User: A lone tryptophan sits among valines and leucines at this site on a bacterial reverse transcriptase-like protein, near a helix bearing charged side chains. What does a minibinder need here?

The target sequence: MRVYIWSDGAAMPNGGPAGAGYVVVGMGGVHLLSSEPLGDRTNNVAEYMAVRNALRAAADAGATSAYVRMDSAVVVGHLTGASRARAEHLIQLKEEVEAQKARYPGGVRFTRISRAQNGVADELAKNGARASKALSADRRR

The starting binder, 83 residues long: MRVRRVPINLSREDVAEIGEQLAREFRAAGRPPPETPREVLEAKAAKLRRGAQEIFRAPVEVIIDPVGEGYRLTIRIFEPDPR

Reply: The starting binder rests Ile55 on that tryptophan, target Trp6, and Phe56 on neighbouring hydrophobic residues. Binder Lys44 and Asp14 form salt bridges with Glu123 and Arg130 of the target helix. All structures and binding changes here are computed predictions, with no laboratory measurement behind them.

User: What does Ile8Gln/Leu48Pro/Gly51Lys do to the binder?

Reply: It is predicted to diminish binding. Ile8 touches target Glu123 and Asn127, and Leu48 touches Glu123, but the mutant docks differently and none of its new residues keeps a stable contact. Proline may disrupt the binder's second helix, though its effect is not isolated.

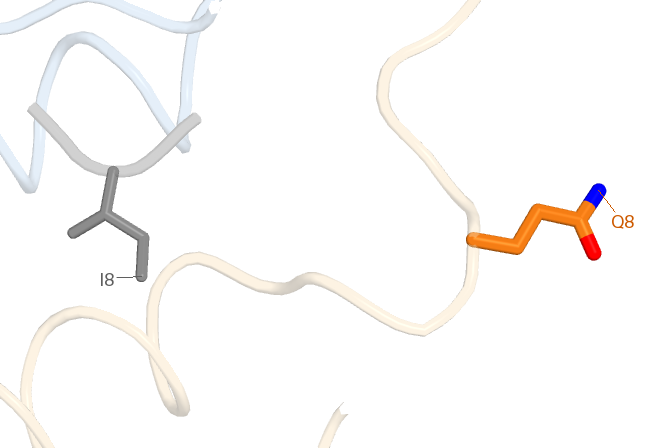
Ile8Gln, with the parent overlaid on the new pose; close-ups show old side chains in gray, new in orange and any nearby target residues in blue. These views use one predicted model apiece and draw its polar contacts as dashes; the text counts only contacts that most of the models share.

User: And Asp14Glu?

Reply: Predicted binding diminishes sharply. Both side chains lie against target Arg130 and form a salt bridge with it, so the contacts do not explain the loss.

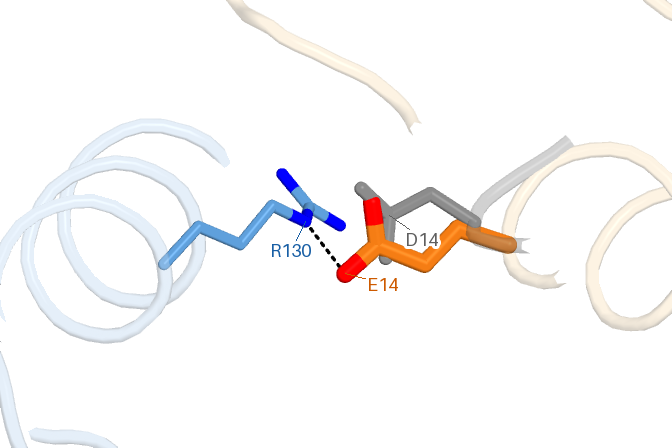
Asp14Glu beside target Arg130.

User: How does Ile8His fare?

Reply: It is expected to diminish binding greatly. Histidine still meets target Glu123 and Asn127, but the backbone hydrogen bond from binder Asn9 to Asn127 disappears. The ring may nudge the binder's first strand out of position.

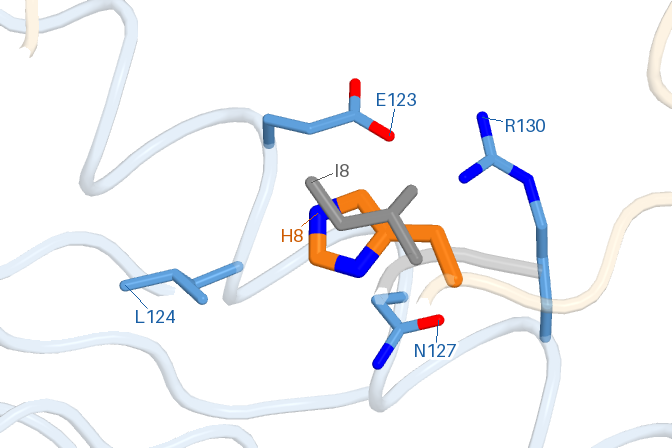
Ile8His with target Glu123, Leu124, Asn127 and Arg130.

User: What about Ile8Arg/Leu10Phe/Asp14Phe?

Reply: Modelled binding falls steeply, and no reliable pose emerges. In the parent sequence, these residues cover target Glu123, Asn127 and Arg130. Removing the acidic partner of Arg130 while adding bulk and positive charge plausibly spoils that fit.

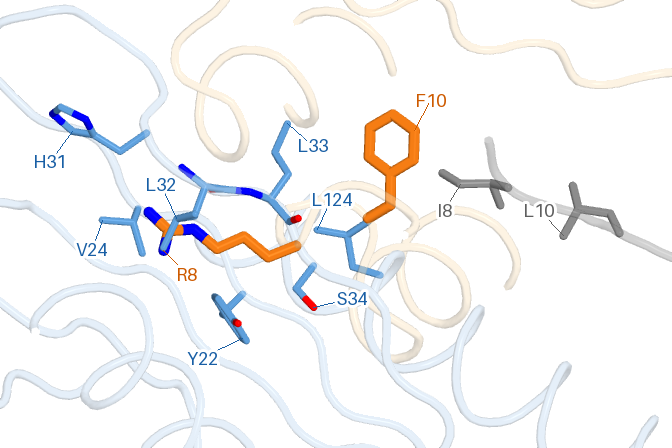
Leu10Phe and Ile8Arg, overlaid on the parent's pose, with target residues including His31, Leu33 and Leu124.

User: What happens with Gln21Glu/Gly51Gln/Arg57Gln?

Reply: This mutant is predicted to boost binding. Gln21 only grazes target Lys126, whereas Glu21 forms a salt bridge with it. Gln51 reaches target Gly119, where glycine offers no side chain, and binder Ile77 gains contact with target Leu33. Loop position 57 has no lasting contact either way. The charge pair and added packing may both help, and all three substitutions enter the parent sequence.

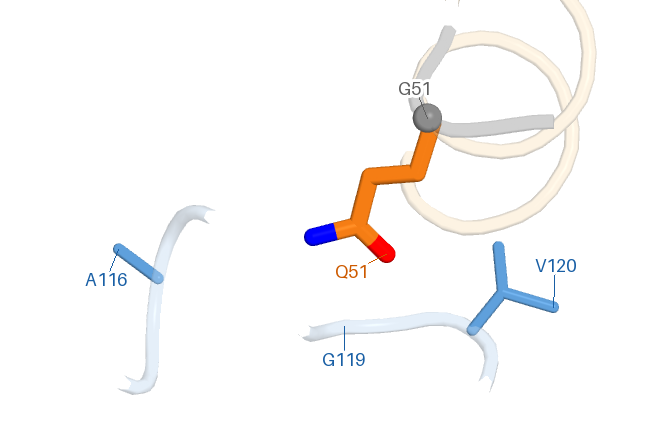
Gly51Gln with target Ala116, Gly119 and Val120.

User: From that parent, what does Asp14Lys/Phe56Met/Ile77Leu do?

Reply: It diminishes predicted binding. Lys14 puts a positive charge beside target Arg130 in place of a salt bridge. Met56 keeps target Val23 and Leu33 but loses Val25 and His31, and Leu77 only skims Leu33. Binder Glu21 also loses its bridge, so poorer charge matching and thinner packing probably share the blame.

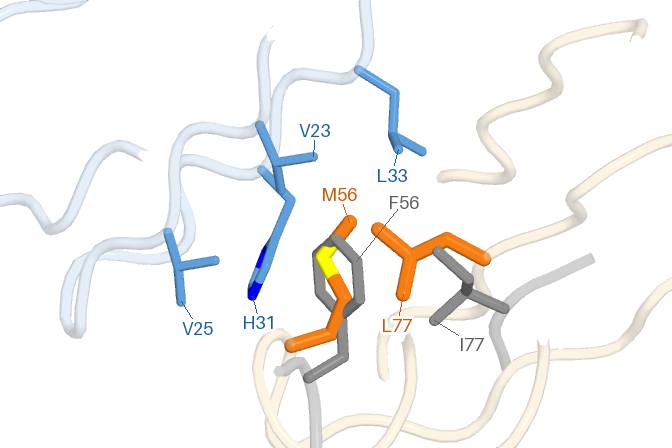
Phe56Met and Ile77Leu with target Val23, Val25, His31 and Leu33.

User: And Arg4Asn/Glu21Asp/Phe56Tyr?

Reply: Binding is expected to diminish. Asn4 lacks arginine's hydrogen bond to the backbone of target His31, and Asp21 seems too short to reach target Lys126. Tyr56 stays on the target's valines but leaves His31 and Leu33. Any of these losses could matter.

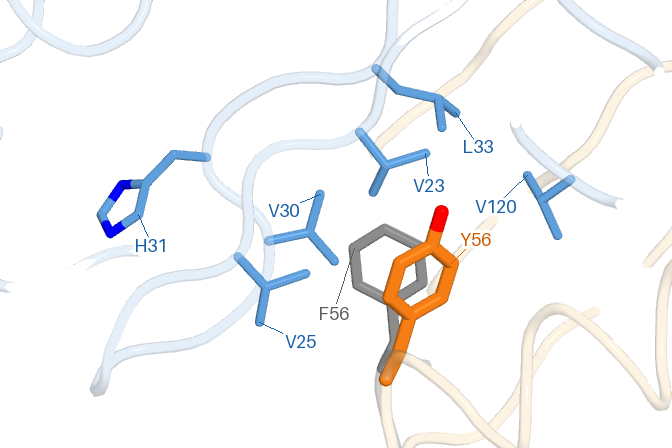
Phe56Tyr among target residues including Val23, Val25 and Val30.

User: What does Ile18Val do?

Reply: Predicted binding is essentially unchanged, and the parent sequence stays. Either residue, on the binder's first helix, merely brushes target Arg130. Binder Asp14 loses its salt bridge, which suggests that this bridge alone is not decisive.

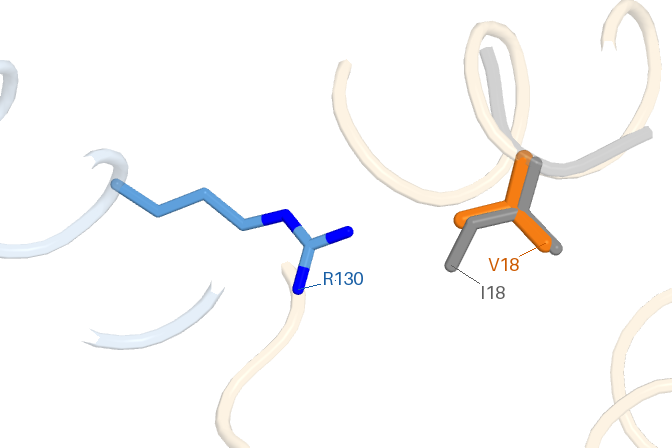
Ile18Val near target Arg130.

User: How about Asn9Thr/Glu21Phe/Phe56Gln?

Reply: Computed binding is greatly diminished, with no trustworthy placement of the binder. In the parent, Asn9 bonds through its backbone to target Asn127, Glu21 pairs with Lys126, and Phe56 covers the hydrophobic strands. Losing the charge while putting a polar amide on those strands is a likely cause.

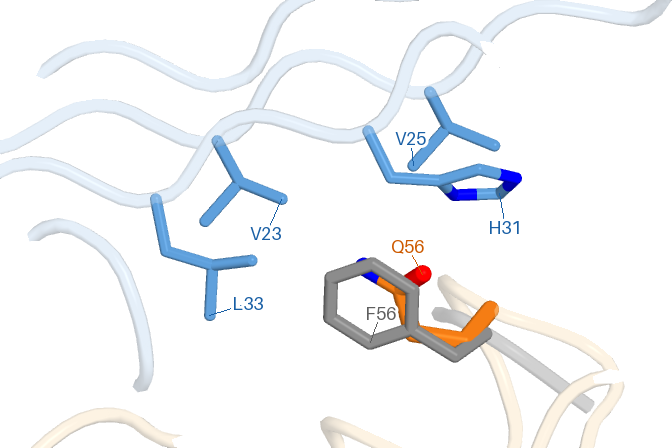
Phe56Gln with target Val23, Val25, His31 and Leu33.

User: What comes of Val6Ile/Lys44Tyr/Gln51Phe?

Reply: The mutant is predicted to diminish binding severely, and its pose is too uncertain to read. The parent residues touch target Leu33, Glu123 and Gly119, respectively. Tyrosine cannot replace lysine's salt bridge, and phenylalanine may crowd the target helix.

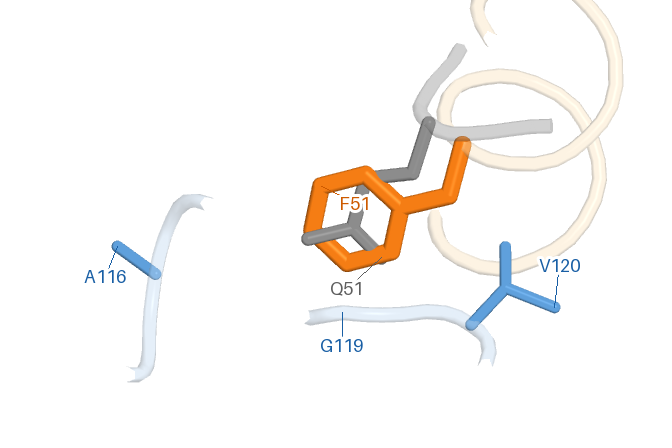
Gln51Phe with target Ala116, Gly119 and Val120.

User: And Gln51Tyr/Phe56Tyr/Glu79Asp?

Reply: Modelled binding drops a long way. Tyr51 adds target Ala116 to the Gly119 contact, but the binder shifts, and Tyr56 trades target Val25, His31 and Leu33 for Trp6 and Val120. Asp79 loses glutamate's hydrogen bond to His31. The new contacts apparently fail to compensate for those surrendered.

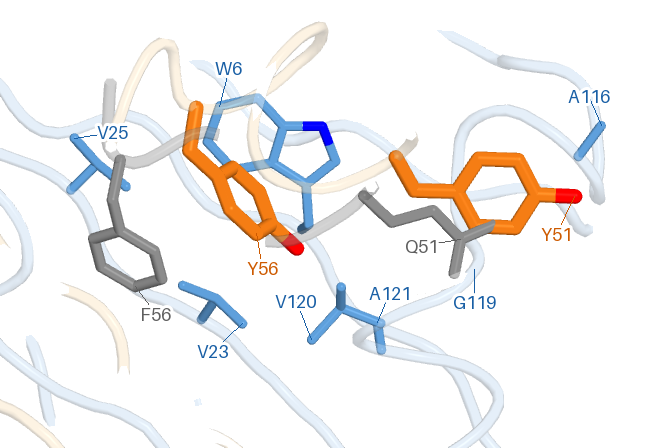
Phe56Tyr and Gln51Tyr with target residues including Trp6, Val23, Ala116 and Gly119.

User: What about Arg4Ala/Glu17Tyr/Lys44Ile?

Reply: A large loss of binding is predicted. Arg4's hydrogen bond to target His31 and Lys44's bridge to Glu123 both vanish, and the binder sits differently. Ala4 now meets Glu123, while position 17 moves from the vicinity of target Met12 to Met1 and Arg2. The lost polar links may help set the orientation.

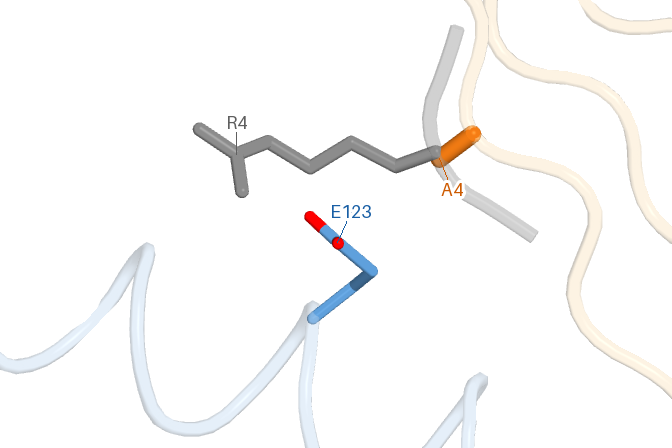
Arg4Ala near target Glu123, with the parent overlaid on the new pose.

User: What does Val6Ile do alone?

Reply: It leaves predicted binding about level and is not kept. Isoleucine retains target Leu33 and adds Leu124 without evident benefit. The loss with Val6Ile/Lys44Tyr/Gln51Phe therefore probably comes from the other substitutions or from the combination.

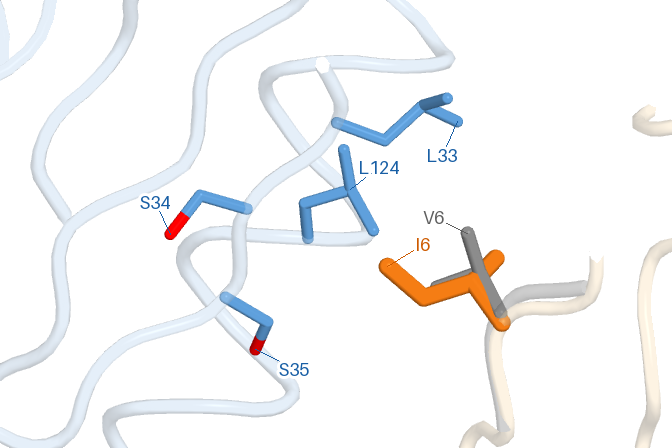
Val6Ile with target Leu33, Ser34, Ser35 and Leu124.

User: How does Arg4Glu/Leu10Tyr/Asp14Lys fare?

Reply: It is expected to diminish binding. Tyr10 keeps leucine's contact with target Arg130 and adds a hydrogen bond to Glu123. However, Glu4 loses the bond to the backbone of target His31, Lys14 faces the like charge of Arg130, and binder Glu21 loses its bridge. These costs seem to outweigh the gains.

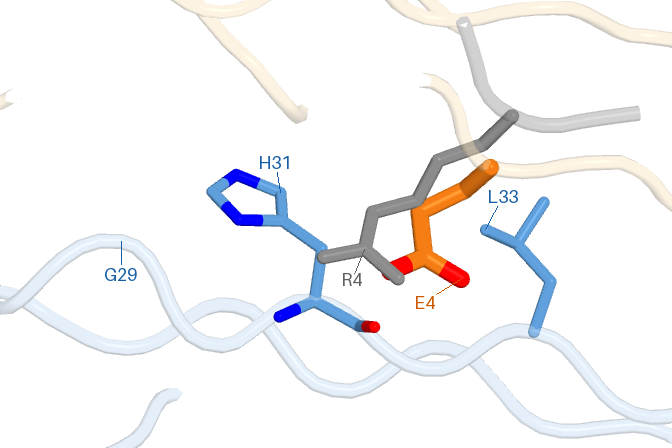
Arg4Glu with target Gly29, His31 and Leu33.

User: And Glu79Leu?

Reply: This substitution boosts predicted binding and joins the parent sequence. On the binder's third strand, leucine gives up glutamate's hydrogen bond to target His31 but still lies against that residue. Binder Val6 gains target Leu124, while Gln51 loses its packing against Gly119. A nonpolar side chain may suit this spot because it costs less to remove from water than a carboxylate.

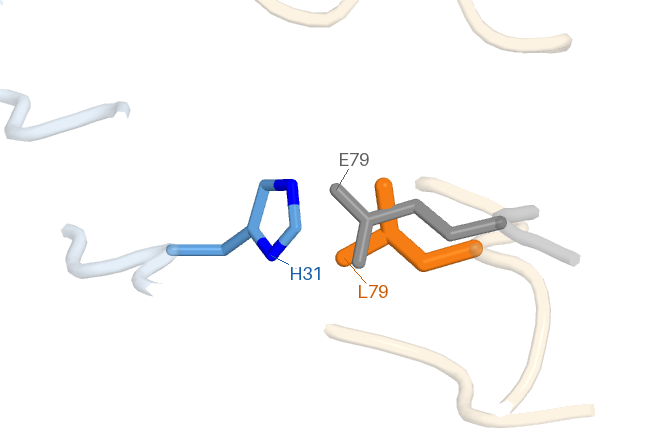
Glu79Leu beside target His31.

User: What happens with Arg38Gln/Arg50Ala/Gly70Asp?

Reply: Computed binding holds about steady, so the parent sequence stands. None of these positions makes a persistent target contact, before or after.

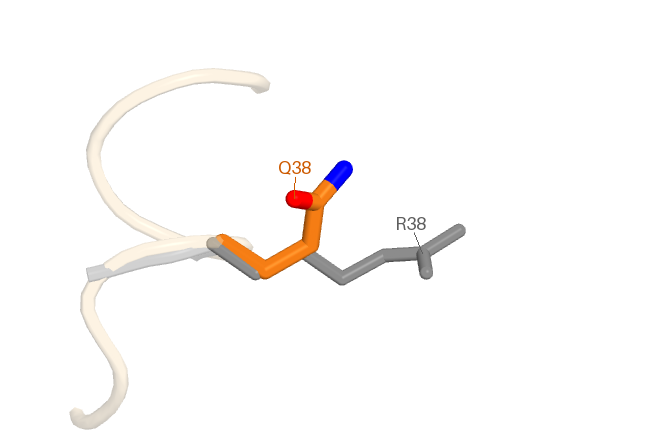
Arg38Gln, with no target residue near enough to show.

User: Which design comes out best overall?

Reply: The one carrying Gln21Glu/Gly51Gln/Arg57Gln/Glu79Leu. It is predicted to bind far better than the starting binder, and its interface is modelled with confidence.

Its sequence: MRVRRVPINLSREDVAEIGEELAREFRAAGRPPPETPREVLEAKAAKLRRQAQEIFQAPVEVIIDPVGEGYRLTIRIFLPDPR

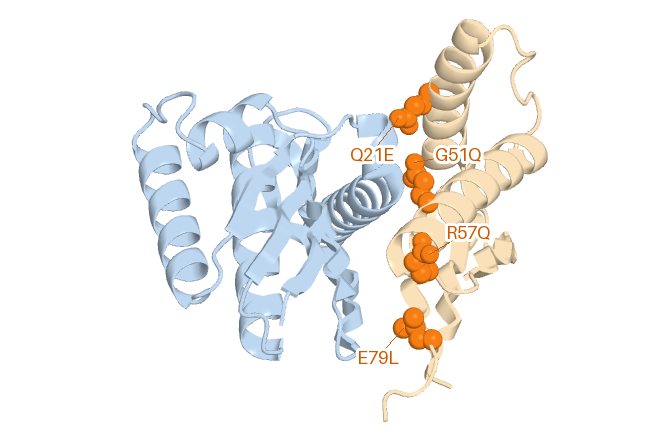
The final complex, with the target pale blue, the binder pale orange and the substituted side chains as orange spheres.

User: So what does this target want from a binder?

Reply: The predictions favor hydrophobic cover for the target's strands: Phe56 over target Val23, Val25, His31 and Leu33, Ile55 on Trp6 and Val120, Ile77 on Leu33, and Leu79 on His31. Binder position 6 accepts valine or isoleucine.

Along the target helix, they favor complementary charges, with binder Asp14, Glu21 and Lys44 facing Arg130, Lys126 and Glu123, supported by aliphatic Ile8, Leu10 and Leu48. Hydrogen bonds complete the fit: binder Arg4 reaches the backbone of target His31, Gln51 reaches the backbone of target Ala116, Gly119 and Val120, and the backbone of binder Pro7 and Asn9 meets target Asn127.

They disfavor glutamate at binder position 14 and histidine at 8. Less certainly, since these substitutions appear only in combinations, they argue against lysine at 14, proline at 48, aromatic rings at 51, and replacing Arg4, Glu21, Lys44 or Phe56.